# Designing a minibinder against an LmbE family protein

The target is an LmbE family protein from Petrotoga.

Target sequence: MINILIFSPHPDDAEISIGGFILLHANEYKIKIINLSAGEHSSNGDKIERLKESKFVENRYKNISTKCLFFEDANIQHTVIDQQKRIIRIIREYTPGVILTSHYTDEHPDHFESYLLVKNATYKAGLNIYPELGEQHTCKYLFFYSQNLYNGKGSMFIDISSVIEEKLNILSKYRSQLIQDNSRVKTYSNTRIFQKVLAKDKYCGSLINTDYAEEIISYKKITIKNIFDIVF

Starting binder sequence: SLKRELDQFNYIIADLEQARRRGGDNADVRSLLRDALAADSRVDRAIDRLKDRGESDDDARLVARYARIYRRYRRQLRRLEREARRAR

Folding the sequences together gives this model.
């Protein structure tokens, strides 16, 4: 059984936005990361090699696992019925309590298509349709993440200050091979992407008076049983 | 291409073996086995396309090279499939 199911358009896309969220929940909850494709149109490496880099998190953390669907790069399309059915089947097989996917504020077309694809499939997975794809499952929460700041209706922030260094360590495993041809110093691999991630996470932290935070977005109202569940 | 399909097949087989070794949920094994069977079919079709397209010595050597690798992974897949059936 998977507690948290995360859809990532390409390897590392989820970790950029919610790597801290993943690390904070990995000790207690089983997390599955579904890479929709093997990667962007990159000339820096084989797509399979990028997928092997993404296995670092699975090899290091026993509650985290990854899988790739091998949708063609730049061809994630929410209107393709076969892609919809594959996502519905995955949701029904793993029966997650929480799903996360990319938000529409991401600028990359694959991230936008993933947002629509997963959102629609999550709704359809709870309907009495496509019985060949398994028993219907209504996931309680669908959340969204973005590489850009949204800070709007439904935004929630999680304090990731305790795991920020490990988040950056994970990201260093993915990015060092994408820019190796420029003879980068290993301790400063992906410096520009790290600066962008840190700037966003630090700004989000300032919104809740912590050093670093990540944003997740919910359009469903959140229920709590005790007001002190959110006091920390 | 045949190389691409074989690389994906090998990746999925390795995933399936790792899921079994971790004592994974039956859902993990079932899902990855389905993906492996689909990838197996894609490799077969890629081999058939090479045989239909070219009968050059270069094409024949390419098919032979990848077919040897493919047979090894396919035996692995069939073993895992039998084990999954017995676990039901």
């Amino acid at each position: 059984m998977i507690n948290i199911l995360i859809f990532s358009p390409h390897p590392d896309d989820a970790e950029i936005s919610i790597g801290g969220f993943i690390l904070l929940h990995a000790n207690e909850y089983k997390i599955k990361i579904i890479n929709l494709s093997a990667g962007e149109h990159s000339s820096n490496g084989d797509k399979i090699e990028r997928l092997k880099e993404s296995k670092f998190v699975e090899n290091r953390y026993k509650n985290i696992s990854t899988k790739c669907l091998f949708f063609e790069d730049a061809n994630i399309q929410h209107t393709v019925i076969d892609q919809q059915k594959r996502i519905i089947r995955i949701i029904r097989e793993y029966t997650p309590g929480v799903i996360l996917t990319s938000h529409y504020t991401d600028e990359h077309p694959d991230h936008f298509e993933s947002y629509l694809l997963v959102k629609n499939a999550t709704y359809k997975a709870g309907l009495n349709i496509y019985p060949e794809l398994g028993e219907q499952h209504t996931c309680k929460y669908l959340f969204f993440y973005s590489q850009n700041l949204y800070n709007g209706k439904g935004s929630m922030f999680i304090d990731i200050s305790s795991v920020i260094e490990e988040k950056l360590n994970i990201l260093s495993k993915y990015r060092s091979q994408l820019i190796q041809d420029n003879s980068r110093v290993k301790t400063y691999s992906n410096t520009r992407i790290f600066q962008k991630v840190l700037a966003k996470d630090k700004y989000c932290g300032s919104l809740i008076n912590t050093d670093y935070a990540e944003e997740i977005i919910s359009y469903k109202k959140i229920t709590i049983k005790n007001i002190f569940d959110i006091v920390f | 291409s045949l190389k691409r399909e074989l690389d994906q097949f090998n990746y999925i087989i390795a995933d399936l073996e790792q899921a079994r070794r971790r004592g994974g949920d039956n859902a993990d094994v079932r899902s990855l086995l389905r993906d492996a069977l689909a990838a197996d079919s894609r490799v077969d079709r890629a081999i058939d396309r090479l045989k239909d397209r070219g009968e050059s010595d270069d094409d024949a050597r390419l098919v032979a090279r990848y077919a040897r690798i493919y047979r090894r992974y396919r035996r692995q897949l069939r073993r895992l499939e039998r084990e999954a059936r017995r676990a039901r």

All structures and binding effects described here are computed rather than measured.

## The helix faces around target E58 and Y94

Problem: The starting binder is the parent, and a variant adds D15E, R22Y, A27F and D35Q. Binder D15 forms a salt bridge with target K55, while R22 pairs with target E58 and hydrogen-bonds to the backbone of K62 and I64. Binder A27 rests against target Y94, and D35 pairs with target K67 and R86. What happens?

Solution: Computed binding goes down sharply, and no reliable bound arrangement emerges. Losing the charges at 22 and 35 is a plausible cause, though the mutations cannot be separated. The parent stays.

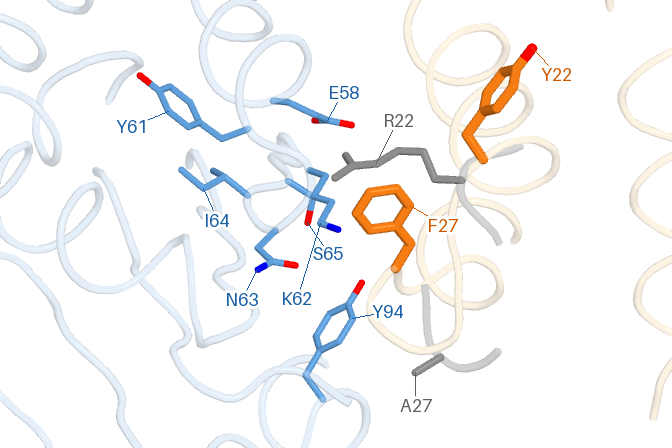
Binder R22Y and A27F are overlaid on the parent's pose near target E58, K62, I64 and Y94, with old side chains gray, new ones orange and target residues blue. Here and below, any dashes link polar atoms that lie close in one sampled model; the text goes by what most predictions agree on, which may be fewer bonds.

Problem: Consider R22K, A27P, D28I and L32K. Binder R22 and A27 meet target E58 and Y94, respectively. Binder D28 pairs with target K32 and hydrogen-bonds to Y94, and binder L32 lies against target K67. How does this variant fare?

Solution: It is predicted to destabilize the complex greatly and cannot be placed with confidence. Lysine may not reproduce arginine's hydrogen bonds, and a lysine at binder position 32 could repel target K67. Nothing is kept.

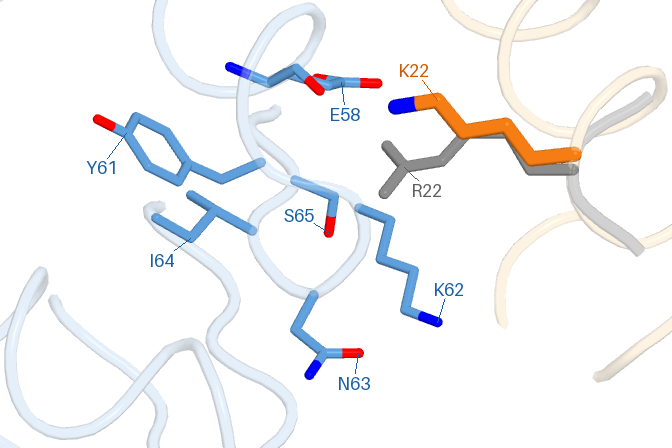
Binder R22K is overlaid on the parent's pose beside target E58, K62 and I64.

Problem: A variant combines Q18R, R22K, D28F and R30K. Binder Q18 hydrogen-bonds to target N59, R22 and D28 pair with target E58 and K32, and binder R30 grazes target E93. Which way does the prediction move?

Solution: Predicted binding is greatly reduced, with no dependable pose, so the parent stands. R22K recurs and is a suspect, but a bulky phenylalanine at 28 could also interfere.

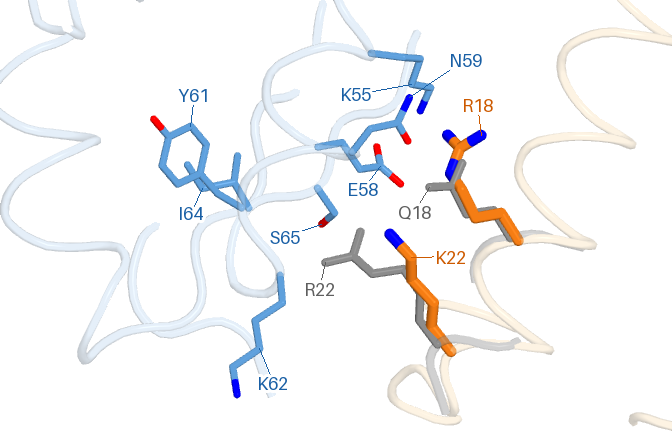
Binder R22K and Q18R are laid onto the parent's pose near target E58, N59 and K62.

Problem: Binder S31 hydrogen-bonds to target K67 and E93, while binder V43 and D52 make no lasting target contact. What do S31D, V43A and D52A do?

Solution: Computed binding goes up, and this variant becomes the parent. Binder D31 forms a salt bridge with target K67 and both touches and hydrogen-bonds to Y94. Target E93 gains packing from binder A27 and a salt bridge from R30. A carboxylate suits a lysine and a tyrosine hydroxyl, making S31D the likeliest contributor, although the helix-favoring alanines may help.

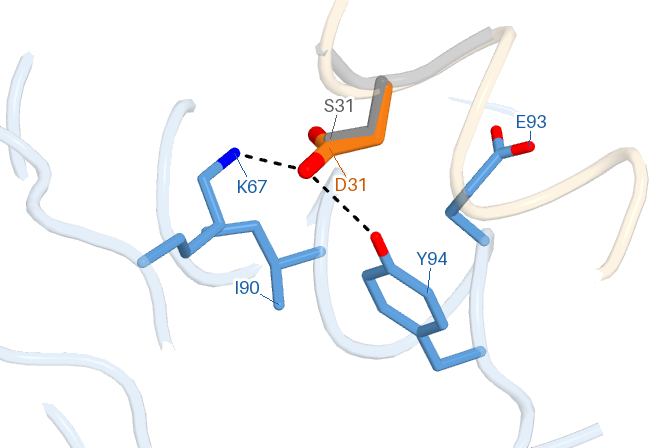
Binder S31D is shown with target K67, I90, E93 and Y94.

## Polar contacts along both helices

Problem: Binder D15, R22 and R30 now form salt bridges with target K55, E58 and E93, respectively. What follows from D15A, R22H and R30E?

Solution: Predicted binding is reduced by a wide margin, and the mutations are dropped. There is no trustworthy pose to inspect, but each replacement removes a complementary charge, and E30 could repel target E93.

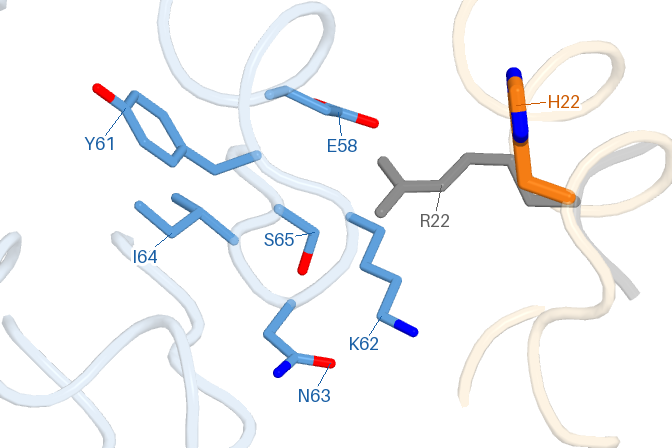
Binder R22H is superimposed on the parent's pose near target E58, K62 and I64.

Problem: Take D15N, R22Y and D25T. Binder D15 and R22 pair with target K55 and E58, and D25, in a binder loop, hydrogen-bonds to the backbone of target M1. What is the effect?

Solution: The variant is predicted to destabilize the complex severely, leaving its placement uncertain. Neutral polar groups may be poor substitutes for the charged pairs. The parent is retained.

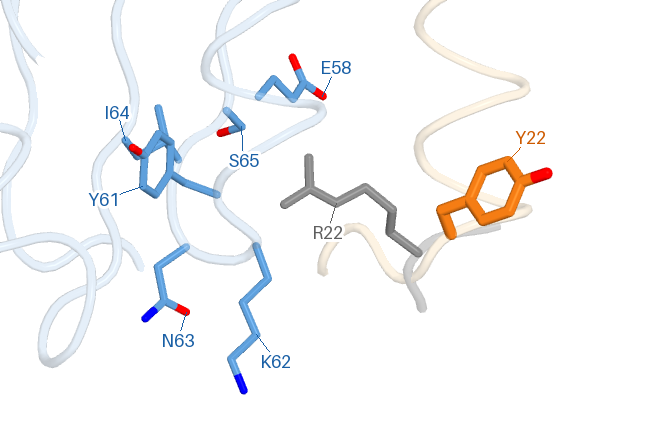
Binder R22Y is overlaid on the parent's pose beside target E58, K62 and I64.

Problem: Binder I12 leans on target F70. Binder R30 and R34 pair with target E93, with R34 also against the like-charged target R89, and binder D35 pairs with target K67 and R86. How do I12P, R30M, R34K and D35S perform?

Solution: Computed binding goes down steeply, no clear pose results, and the parent stays. Proline probably disrupts the first helix, while M30 and S35 cannot form salt bridges. The effect of R34K is hidden among these changes.

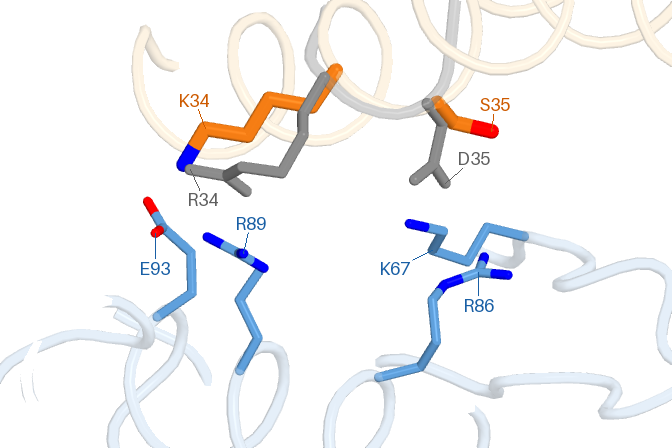
Binder R34K and D35S are laid onto the parent's pose with target K67, R86, R89 and E93.

## The first helix beside target N59

Problem: Binder D15 pairs with target K55, and binder Q18 hydrogen-bonds to target N59. What results from D15N with Q18W?

Solution: Predicted binding is much reduced, without a credible bound structure. The missing charge, the large indole ring at a polar site, or both could be responsible. Neither mutation is kept.

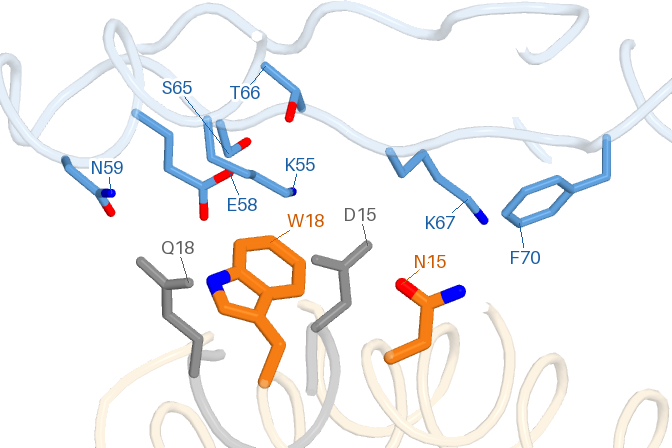
Binder Q18W and D15N are overlaid on the parent's pose near target K55, E58 and N59.

Problem: Now Q18W comes with D28E. In the parent, Q18 contacts target N59, and D28 engages target K32 and Y94. How does this pairing compare?

Solution: Computed binding again goes far down, the pose is unresolved, and the parent remains. Suspicion of tryptophan grows because D15 is intact here, though the longer acid at 28 may have its own cost.

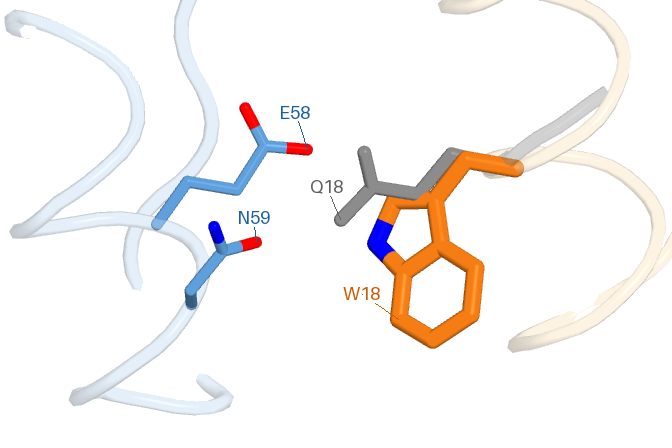
Binder Q18W is superimposed on the parent's pose beside target E58 and N59.

Problem: Binder R4 touches target N44 and forms a salt bridge with target E72, while binder Q18 hydrogen-bonds to target N59. What do R4E and Q18K bring?

Solution: Together they are predicted to stabilize the complex, and both enter the parent. Binder E4 still touches N44 but loses the salt bridge. Binder K18 keeps the N59 hydrogen bond and pairs with target E58, which loses its salt bridge to binder R22. A slender, positive side chain seems suited to this adjacent acid and amide, though R4E may share the credit.

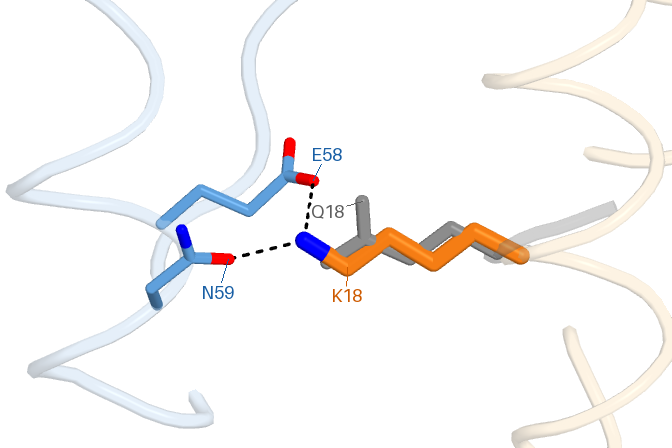
Binder Q18K is shown with target E58 and N59.

## Around target K67 and outside the contact face

Problem: Binder D28 pairs with target K32 and hydrogen-bonds to Y94, and binder L32 now only brushes target K67. Binder D44 and V63 have no persistent target partners. What happens with D28Q, L32D, D44E and V63L?

Solution: Predicted binding is improved, and all four carry forward. Q28 makes only glancing contact, but D32 joins binder D31 and D35 in pairing with target K67. Binder R22 gains a hydrogen bond to the backbone of target E58. Added negative charge around K67 plausibly outweighs the contacts lost at 28, although no mutation is tested alone.

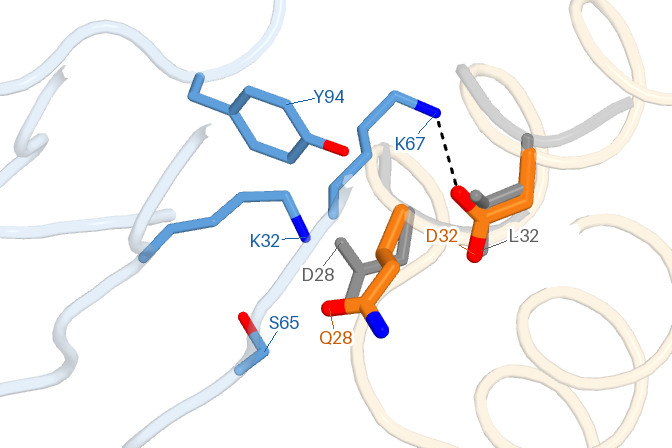
Binder D28Q and L32D appear with target K32, S65, K67 and Y94.

Problem: Binder G24, in a loop, and Y70 and R72, on the third helix, make no consistent contact with the target. What do G24F, Y70H and R72E do?

Solution: Computed binding goes down, so the parent stays. The new residues do not engage the target either, yet binder R34 loses its salt bridge with target E93. Contacts at the mutated sites do not explain this; replacing a flexible glycine might shift the helices.

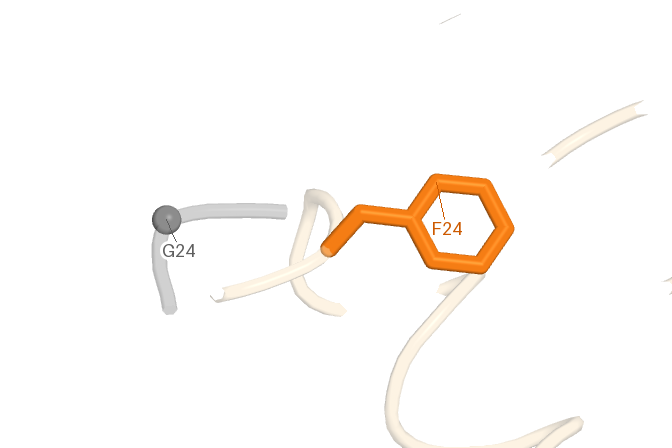
Binder G24F is shown with the parent laid onto the variant's pose and no target residue near enough to draw.

## The patches at target I48, F70 and Y94

Problem: Binder E4 touches target N44, R22 hydrogen-bonds to the target E58 backbone, and binder D31 engages target K67 and Y94. How do E4Q, R22K and D31N fare?

Solution: Predicted binding is reduced, and the variant is set aside. Q4 keeps its contact, but K22 loses the backbone hydrogen bond. Binder N31 hydrogen-bonds to target K67 and E93 without a salt bridge. Binder Q28 settles against target Y94, while A27 parts from target E93. Both the lost charge at 31 and the looser contact at 22 may matter.

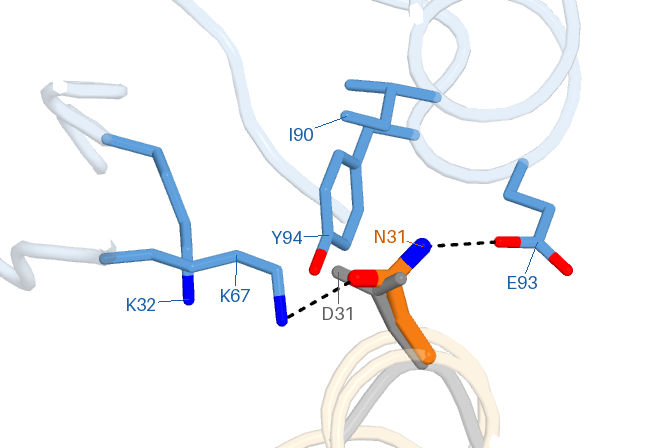
Binder D31N is shown among target K32, K67, E93 and Y94.

Problem: Binder D7 hydrogen-bonds to target N44 and rests against I48, while binder I12 contacts target F70. What is the effect of D7S and I12M?

Solution: The pair is predicted to destabilize the complex strongly and is discarded. S7 loses the hydrogen bond and scarcely reaches I48, whereas M12 still meets F70. Binder Y11 and D25 gain contacts with target C68 and M1. Serine may be too short, though the contacts do not fully explain so large a drop.

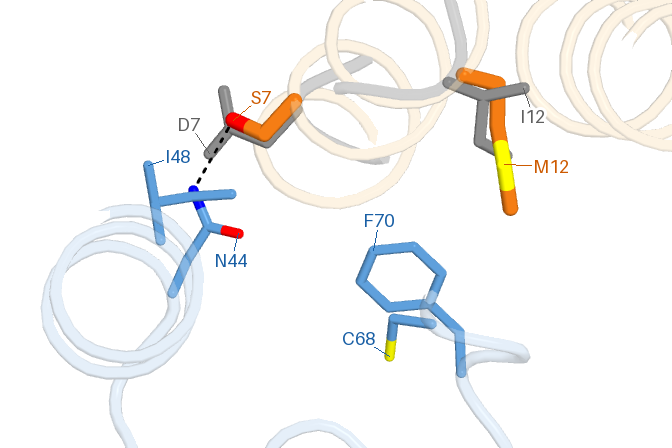
Binder D7S and I12M appear with target N44, I48, C68 and F70.

Problem: Binder Q28 lightly touches target K32, S65 and Y94, binder R30 pairs with target E93, and binder D31 engages target K67 and Y94. What follows from Q28R, R30Y and D31R?

Solution: Computed binding goes down heavily, with no convincing pose, and the parent holds. The arginines probably repel target K32 and K67, while tyrosine cannot supply a salt bridge to E93.

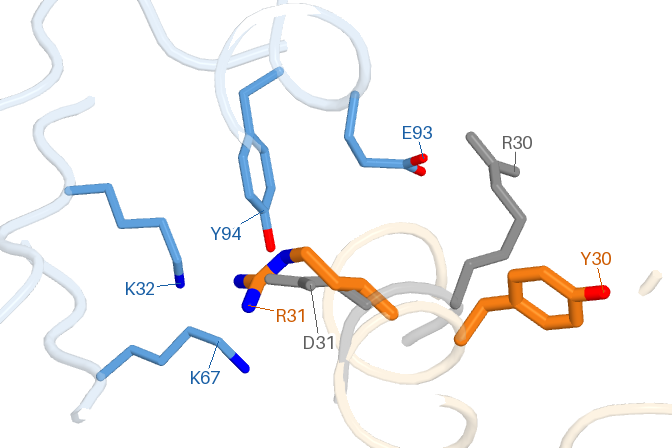
Binder D31R and R30Y are overlaid on the parent's pose near target K32, K67, E93 and Y94.

## The whole interface

The best design carries R4E, Q18K, D28Q, S31D, L32D, V43A, D44E, D52A and V63L. Its predicted binding is greatly improved over the start, and its interface is modelled with confidence.

Final binder sequence: SLKEELDQFNYIIADLEKARRRGGDNAQVRDDLRDALAADSRAERAIDRLKARGESDDDARLLARYARIYRRYRRQLRRLEREARRAR

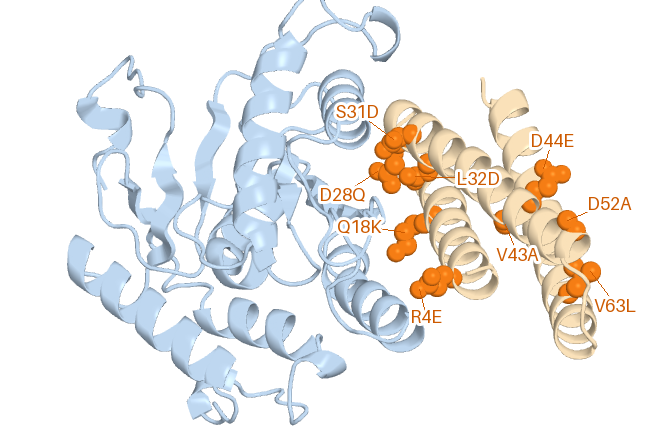
The final complex shows the target in pale blue and the binder in pale orange, with side chains that differ from the start as orange spheres.

The predictions favor two binder helices that match the target's charges locally. On the second helix, this means aspartates at 31, 32 and 35 around target K67, with D31 also reaching target Y94 and D35 target R86. Binder arginines at 30 and 34 face target E93, and small A27 rests against E93 and Y94.

On the first helix, the favored pattern is D7 against target N44 and I48, aromatic Y11 and hydrophobic I12 against target F70, and D15 opposite target K55. Lysine at binder position 18 serves target E58 and N59, and arginine at 22 reaches the target backbone.

Because mutations always come in groups, the cautions are inferences. The predictions disfavor replacing binder R22, even with lysine, and removing the acids at 7, 15, 31 or 35. They also argue against tryptophan at 18, proline within the first helix, and positive charge facing target K67.